The target is a dehydrogenase from Bacillales, possibly a single domain of it: MSQLYRITRAFQENGESEASGISLEECKAYFASKPDFTYTTVFTVKGQTTMSIEGEFFMWSFGEAQIPFRHFQGDIYVSGTNKAVIPIMMEVAGDLRADVAEA

The starting nanobody, numbered sequentially along its chain: QVQLQESGGGLVQAGGSLRLSCAASGRTYNIYFMGWFRQAPGKEREFVAAIDDDGTSPYDADSVKGRFAISRDNAKNTVYLQMNSLKPEDTAVYYCAALVTVTGGGRRRLKLYWGQGTQVTVSS

Backbone model:
Amino acid sequence: MSQLYRITRAFQENGESEASGISLEECKAYFASKPDFTYTTVFTVKGQTTMSIEGEFFMWSFGEAQIPFRHFQGDIYVSGTNKAVIPIMMEVAGDLRADVAEA
Amino acid sequence: QVQLQESGGGLVQAGGSLRLSCAASGRTYNIYFMGWFRQAPGKEREFVAAIDDDGTSPYDADSVKGRFAISRDNAKNTVYLQMNSLKPEDTAVYYCAALVTVTGGGRRRLKLYWGQGTQVTVSS
Repeated sequence: MSQLYRITRAFQENGESEASGISLEECKAYFASKPDFTYTTVFTVKGQTTMSIEGEFFMWSFGEAQIPFRHFQGDIYVSGTNKAVIPIMMEVAGDLRADVAEA
Repeated sequence: QVQLQESGGGLVQAGGSLRLSCAASGRTYNIYFMGWFRQAPGKEREFVAAIDDDGTSPYDADSVKGRFAISRDNAKNTVYLQMNSLKPEDTAVYYCAALVTVTGGGRRRLKLYWGQGTQVTVSS
């Protein structure tokens, strides 16, 4: 069963708890410096039927697989099905001064 | 809150070994992941090794695989990093990190805590 996480500033101090969150521009700048990540606006899922989903994706390369970090409305969403992604989420959250939460 | 205390850093010759420890203390008692990251001069911080809450699934960066081993003592909320066959490129500040389960706002949340770091220097 998949577990979805989000990297978020929603739990930051004050009533203005990062009203804008993590901006897409900030997210693009951050991941551009990371060689294991590739930016794309279409995520393709292969199976019996090939499906494509539009969005803002930063694909983490892990072996032969790619795991999407999706920016949406100020948060970054990541599937935690492969626990190898958890340390990477910790690094990203630390670098962006954000927290990790279950989505 | 949670405090992370690293220890075990120091100066060692290439080929040598060091064992790092990180003890978690404070009000949290359910640590989902603990791990080690490092930052060498002039480089970005990078993942080294991590281990989940049941201690059965260690994760290592390719650069340290086979040389470093992470282990965890859940009774002490402590993680250890055994570093063997050290190379000059392992020189860095090593940071402990913990992803801790907290409650609040009607949802299960995870909070990320960082230690202050311990210096490891490997001379050639």

All structures and binding effects described here were predicted by computation, and none was measured.

The first design made the change F33L in CDR1, where the binder's Phe33 lay against the target's Lys83, Ile86 and Pro87. It was predicted to bind much more weakly than its parent, the starting nanobody. No reliable pose emerged, suggesting that leucine could not replace a flat ring on this helical surface.

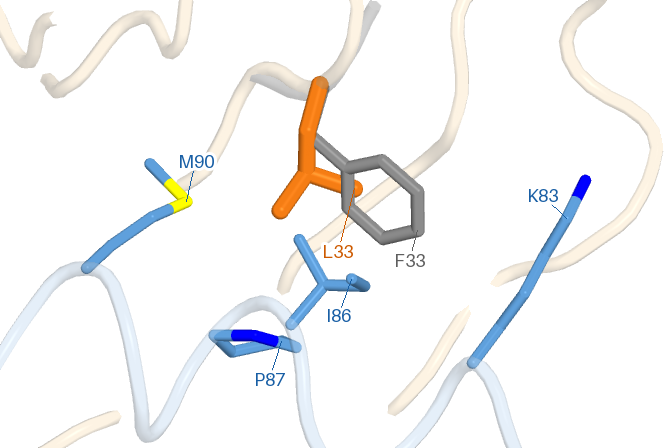
F33L laid onto the parent's pose beside target Lys83, Ile86, Pro87 and Met90, with the old side chain gray, the new one orange and target residues blue. Throughout, dashed lines are the polar contacts of just the one model drawn; a bond that most other predictions lack is treated as absent in the text.

L112V shortened a CDR3 leucine that rested on the target's Met90 and Ala93. Predicted affinity decreased sharply, and the model could not place the binder with confidence. In this parent, leucine's extra reach may have helped hold the loop against the helix.

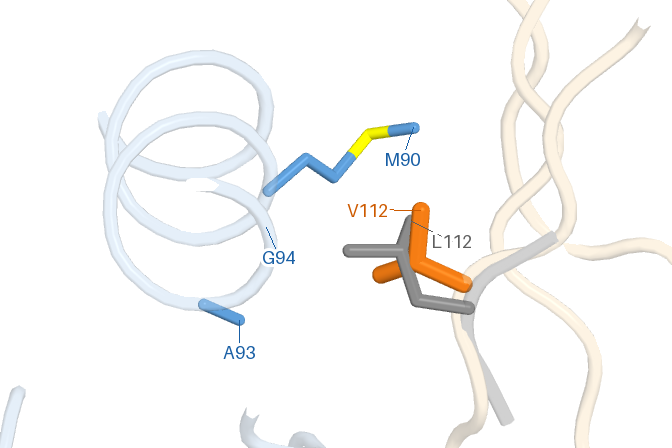
L112V with target Met90, Ala93 and Gly94.

The next design combined L99K, K111N and L112W in CDR3. The binder's Leu99 had touched target Met90 and Val100, Lys111 had grazed Asp99 and Val100, and Leu112 had met Met90 and Ala93. The modelled interface deteriorated severely, leaving no dependable pose. A charge or a bulky ring might have disrupted this nonpolar patch, but the effects could not be separated.

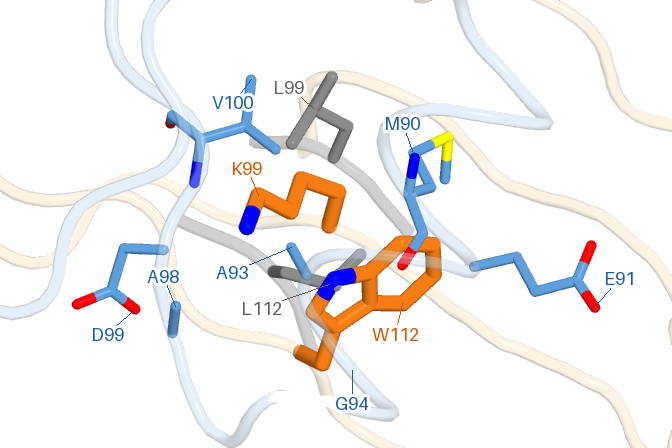
L112W and L99K with target Met90, Glu91, Ala93, Gly94, Ala98, Asp99 and Val100.

F33L and L112V were then joined by Y59R, which replaced a CDR2 tyrosine lying on the target's Lys83 and Ala84. The set was predicted to destabilize the complex greatly, and its arrangement was uncertain. F33L and L112V had each been damaging alone, so little could be learned about the arginine.

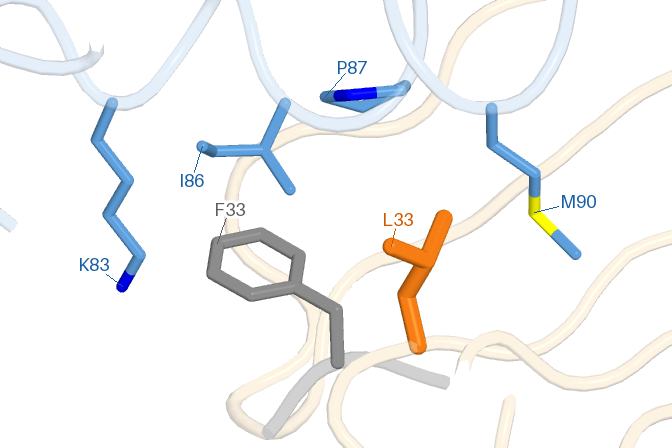
F33L with target Lys83, Ile86, Pro87 and Met90.

Y32F, A97V and R108S came together. In the parent, the binder's Tyr32 contacted target Ile86, Ala97 only brushed Met90, and Arg108 lay along Glu102. This design was predicted to bind more weakly and had no trustworthy pose. Removing a positive charge beside a glutamate was one possible cause, though no change was isolated.

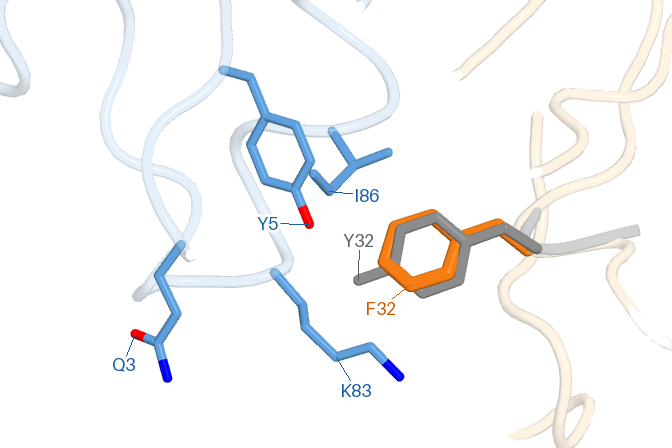
Y32F with target Gln3, Tyr5, Lys83 and Ile86.

F33H put histidine in place of the binder ring that covered target Lys83, Ile86 and Pro87. It was predicted to diminish binding greatly, with no settled pose. Taken with F33L, this suggested that the site preferred a large, hydrophobic aromatic side chain to a smaller polar ring or an aliphatic one.

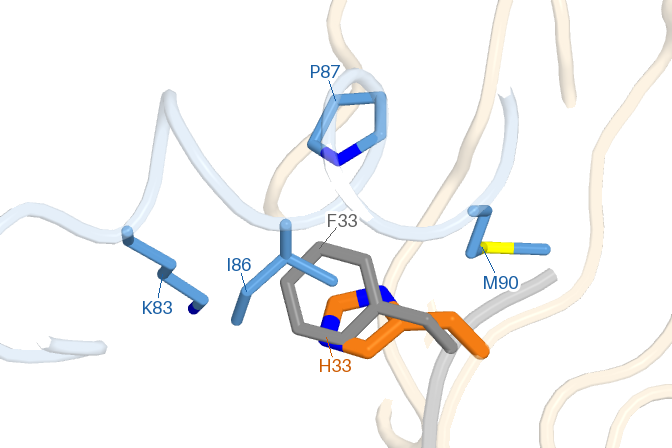
F33H with target Lys83, Ile86, Pro87 and Met90.

Another design carried A50L, K111H and L112K. The binder's Ala50, in CDR2, had touched target Pro87, while Lys111 skimmed Asp99 and Val100 and Leu112 sat on Met90 and Ala93. Predicted affinity decreased steeply, and the binder's placement was unreliable. Crowding at the proline or a charge against the methionine could have contributed.

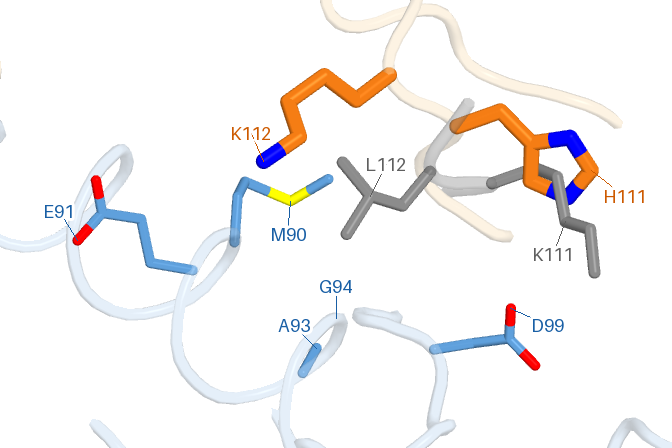
L112K and K111H with target Met90, Glu91, Ala93, Gly94 and Asp99.

L112F enlarged the binder's side chain over target Met90 and Ala93. The modelled interface deteriorated. Phe112 kept these contacts and reached Gly94, which the binder's Phe37 and Arg45 now also touched. However, binder Phe33 lost target Lys83, and binder Glu44 lost its bonds to target Ser33 and Lys34. The ring may have shifted the whole nanobody at a net cost.

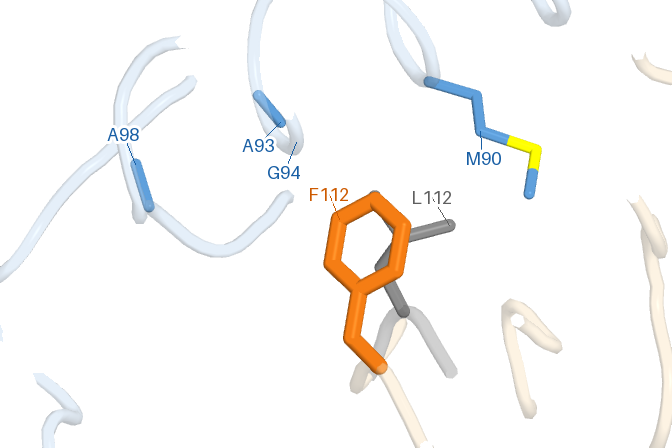
L112F with target Met90, Ala93, Gly94 and Ala98.

L99F introduced a ring where the binder's leucine lay between target Met90 and Val100. It was predicted to bind far more weakly, and no convincing pose was found. The space between helix and strand was probably too tight for phenylalanine.

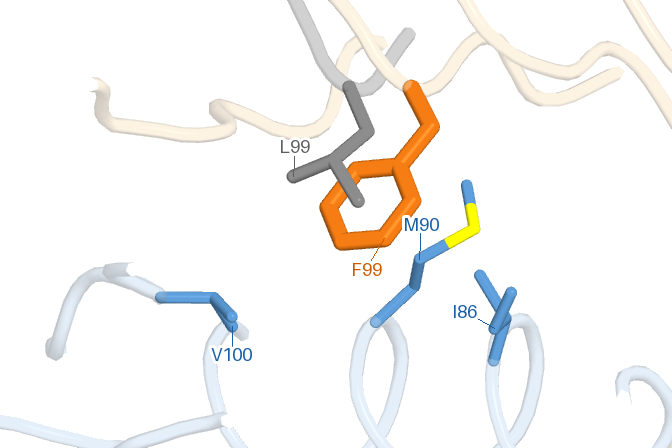
L99F with target Ile86, Met90 and Val100.

L110W changed a CDR3 leucine that touched the target's Tyr5 and Val100 and shared a backbone hydrogen bond with Val100. Predicted affinity increased, and this design became the parent. Trp110 preserved those interactions and extended to target Ala101 and Glu102, while binder Arg107 and Arg109 gained Ala103 and Ala101, respectively. The broad indole probably covered more of the strand surface without disturbing the backbone pairing.

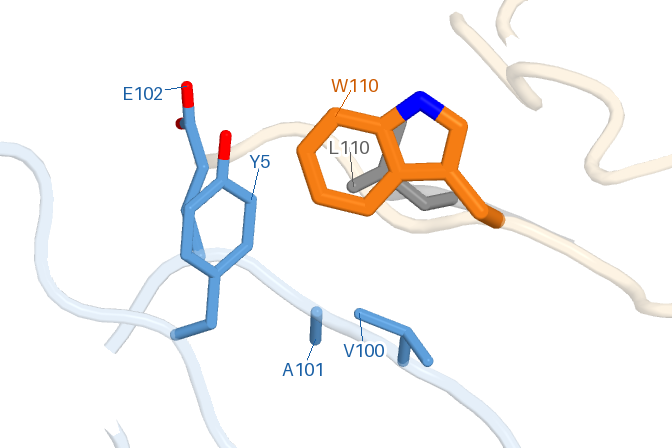
L110W with target Tyr5, Val100, Ala101 and Glu102.

W110F then reduced the binder's ring spanning target Tyr5, Val100, Ala101 and Glu102. This was predicted to destabilize the complex, so tryptophan stayed. Phe110 retained the backbone bond but no longer reached Glu102, and binder Arg109 lost target Ala101. Ring size therefore seemed to matter as well as aromatic character.

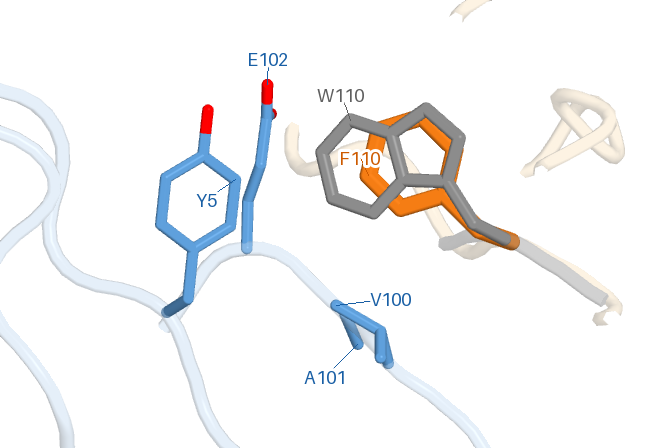
W110F with target Tyr5, Val100, Ala101 and Glu102.

L112V was tried in the Trp110 parent, where the binder's Leu112 still contacted target Met90 and Ala93. This time it was predicted to boost binding, and it was kept. Val112 touched only Met90. Binder Phe37 moved from target Met90 to Pro87, and binder Arg45 settled against Glu91, though near the like-charged Lys34. With Trp110 anchoring the loop, a smaller residue may have allowed a better seating that the starting design could not sustain.

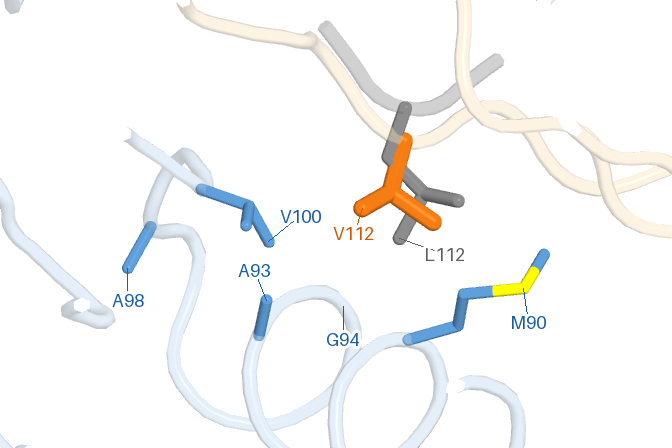
L112V with target Met90, Ala93, Gly94, Ala98 and Val100.

Y29S replaced a CDR1 tyrosine that had no consistent contact with the target. The design was predicted to bind much more weakly. Ser29 made no lasting contact either, and binder Glu44 even gained a salt bridge to target Lys34, so the contacts did not explain the loss. The tyrosine may have supported the binder's own loop structure.

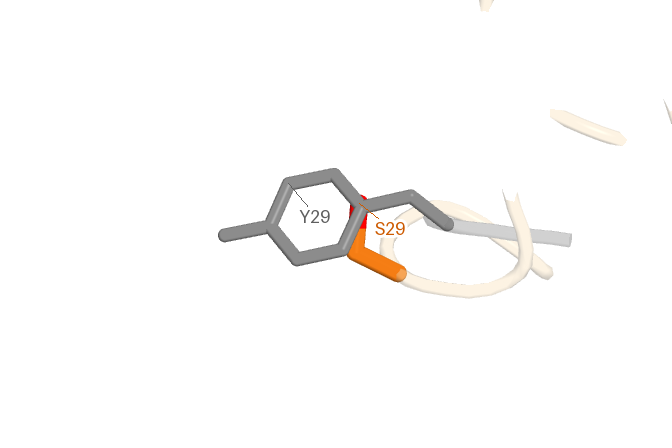
Y29S, with no target residue near enough to be drawn.

K111R altered a binder lysine that by now formed a salt bridge with target Asp99. Predicted affinity was essentially unchanged, and the parent was retained. Arg111 kept the bridge, lay against Asp99 and hydrogen-bonded to the backbone of target Phe11. The loss of a salt bridge between binder Asp52 and target Lys83 may have offset these gains.

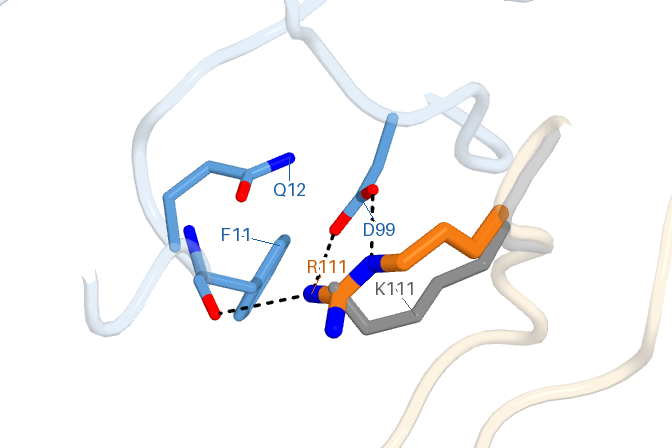
K111R with target Phe11, Gln12 and Asp99.

K111R next appeared with F33W and V102I. In the parent, binder Lys111 paired with target Asp99, Phe33 touched Ile86, Pro87 and Met90, and Val102 in CDR3 had no regular partner. The modelled interface improved, and all three changes were carried forward. Trp33 contacted only Ile86, Ile102 reached target Asp99, and Arg111 repeated its earlier interactions. Binder Arg45 also left target Lys34. Since K111R alone had been neutral, the gain probably involved the larger ring, the longer isoleucine or both.

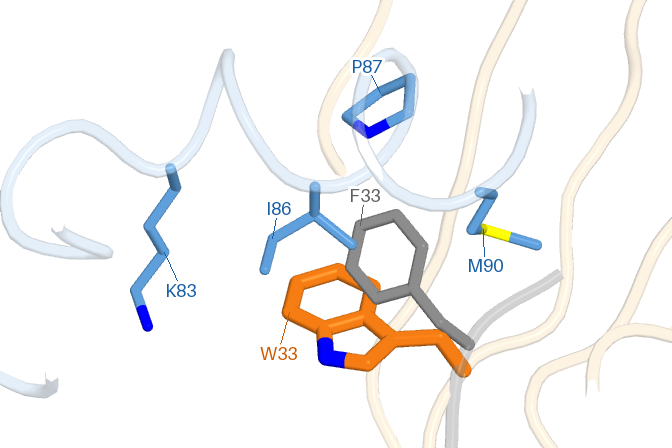
F33W with target Lys83, Ile86, Pro87 and Met90.

S57E placed an acid at a CDR2 position where serine had no stable contact with the target. Predicted binding stayed about the same, and the change was not kept. Glu57 found no steady partner, perhaps remaining in solvent, and binder Tyr32 lost a hydrogen bond to target Tyr5.

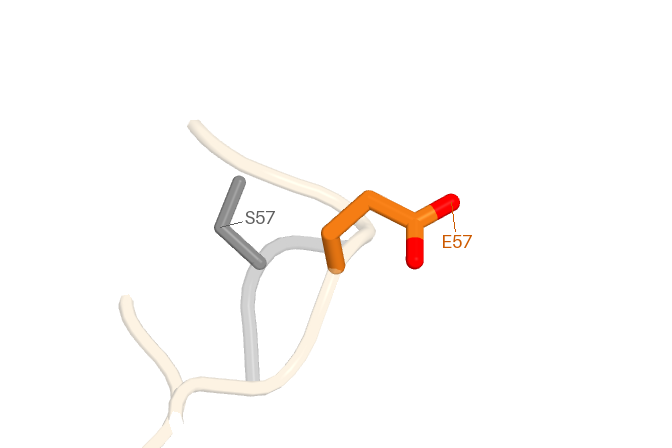
S57E, with no target residue close enough to be shown.

S57E was also combined with P58T and Y59L. Of the binder's original residues, only Tyr59 consistently touched the target, at Ala84. The design was predicted to bind more tightly and was adopted. Glu57 now lay against target Lys83, without a salt bridge, and Leu59 met Lys83 and Pro87, while Thr58 made no steady contact. Replacing the proline and tyrosine may have let CDR2 settle onto the helix, but neither change was tested alone.

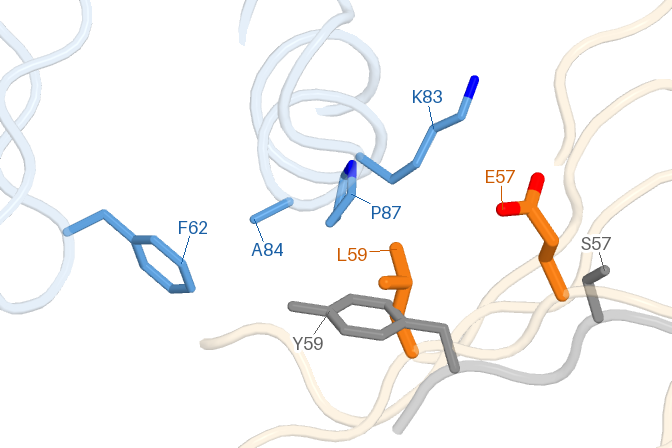
Y59L and S57E with target Phe62, Lys83, Ala84 and Pro87.

This design was the best overall, carrying F33W, S57E, P58T, Y59L, V102I, L110W, K111R and L112V. It had a confidently modelled interface and was predicted to bind far more tightly than the starting nanobody.

Its sequence: QVQLQESGGGLVQAGGSLRLSCAASGRTYNIYWMGWFRQAPGKEREFVAAIDDDGTETLDADSVKGRFAISRDNAKNTVYLQMNSLKPEDTAVYYCAALVTITGGGRRRWRVYWGQGTQVTVSS

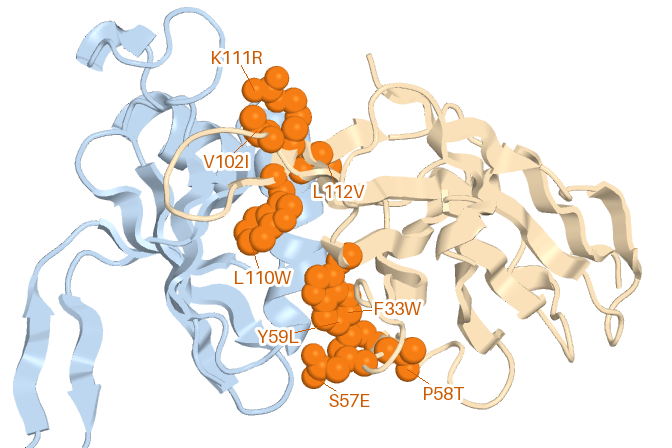
The whole final complex, with the target pale blue, the binder pale orange and side chains that differ from the start as orange spheres.

The predictions favored a binder that gripped both the target's C-terminal strand and the helix running from Lys83 to Asp95. On the strand, they favored tryptophan at binder position 110 over leucine or phenylalanine, with backbone bonds from binder residues 110 and 108 to target Val100 and Glu102. Positive side chains at binder positions 108, 111 and 45 complemented the target's Glu102, Asp99 and the Glu91/Asp95 pair, respectively.

On the helix, the predictions favored a large aromatic residue at binder position 33 against target Ile86, with binder Phe37, Phe47 and Leu59 around target Pro87. Target Met90 suited compact aliphatic partners: leucine at binder position 99 and, once Trp110 was present, valine at 112. The predictions disfavored leucine or histidine at binder position 33, phenylalanine at 99 or 112, and serine in place of Tyr29, even though that tyrosine made no steady contact with the target.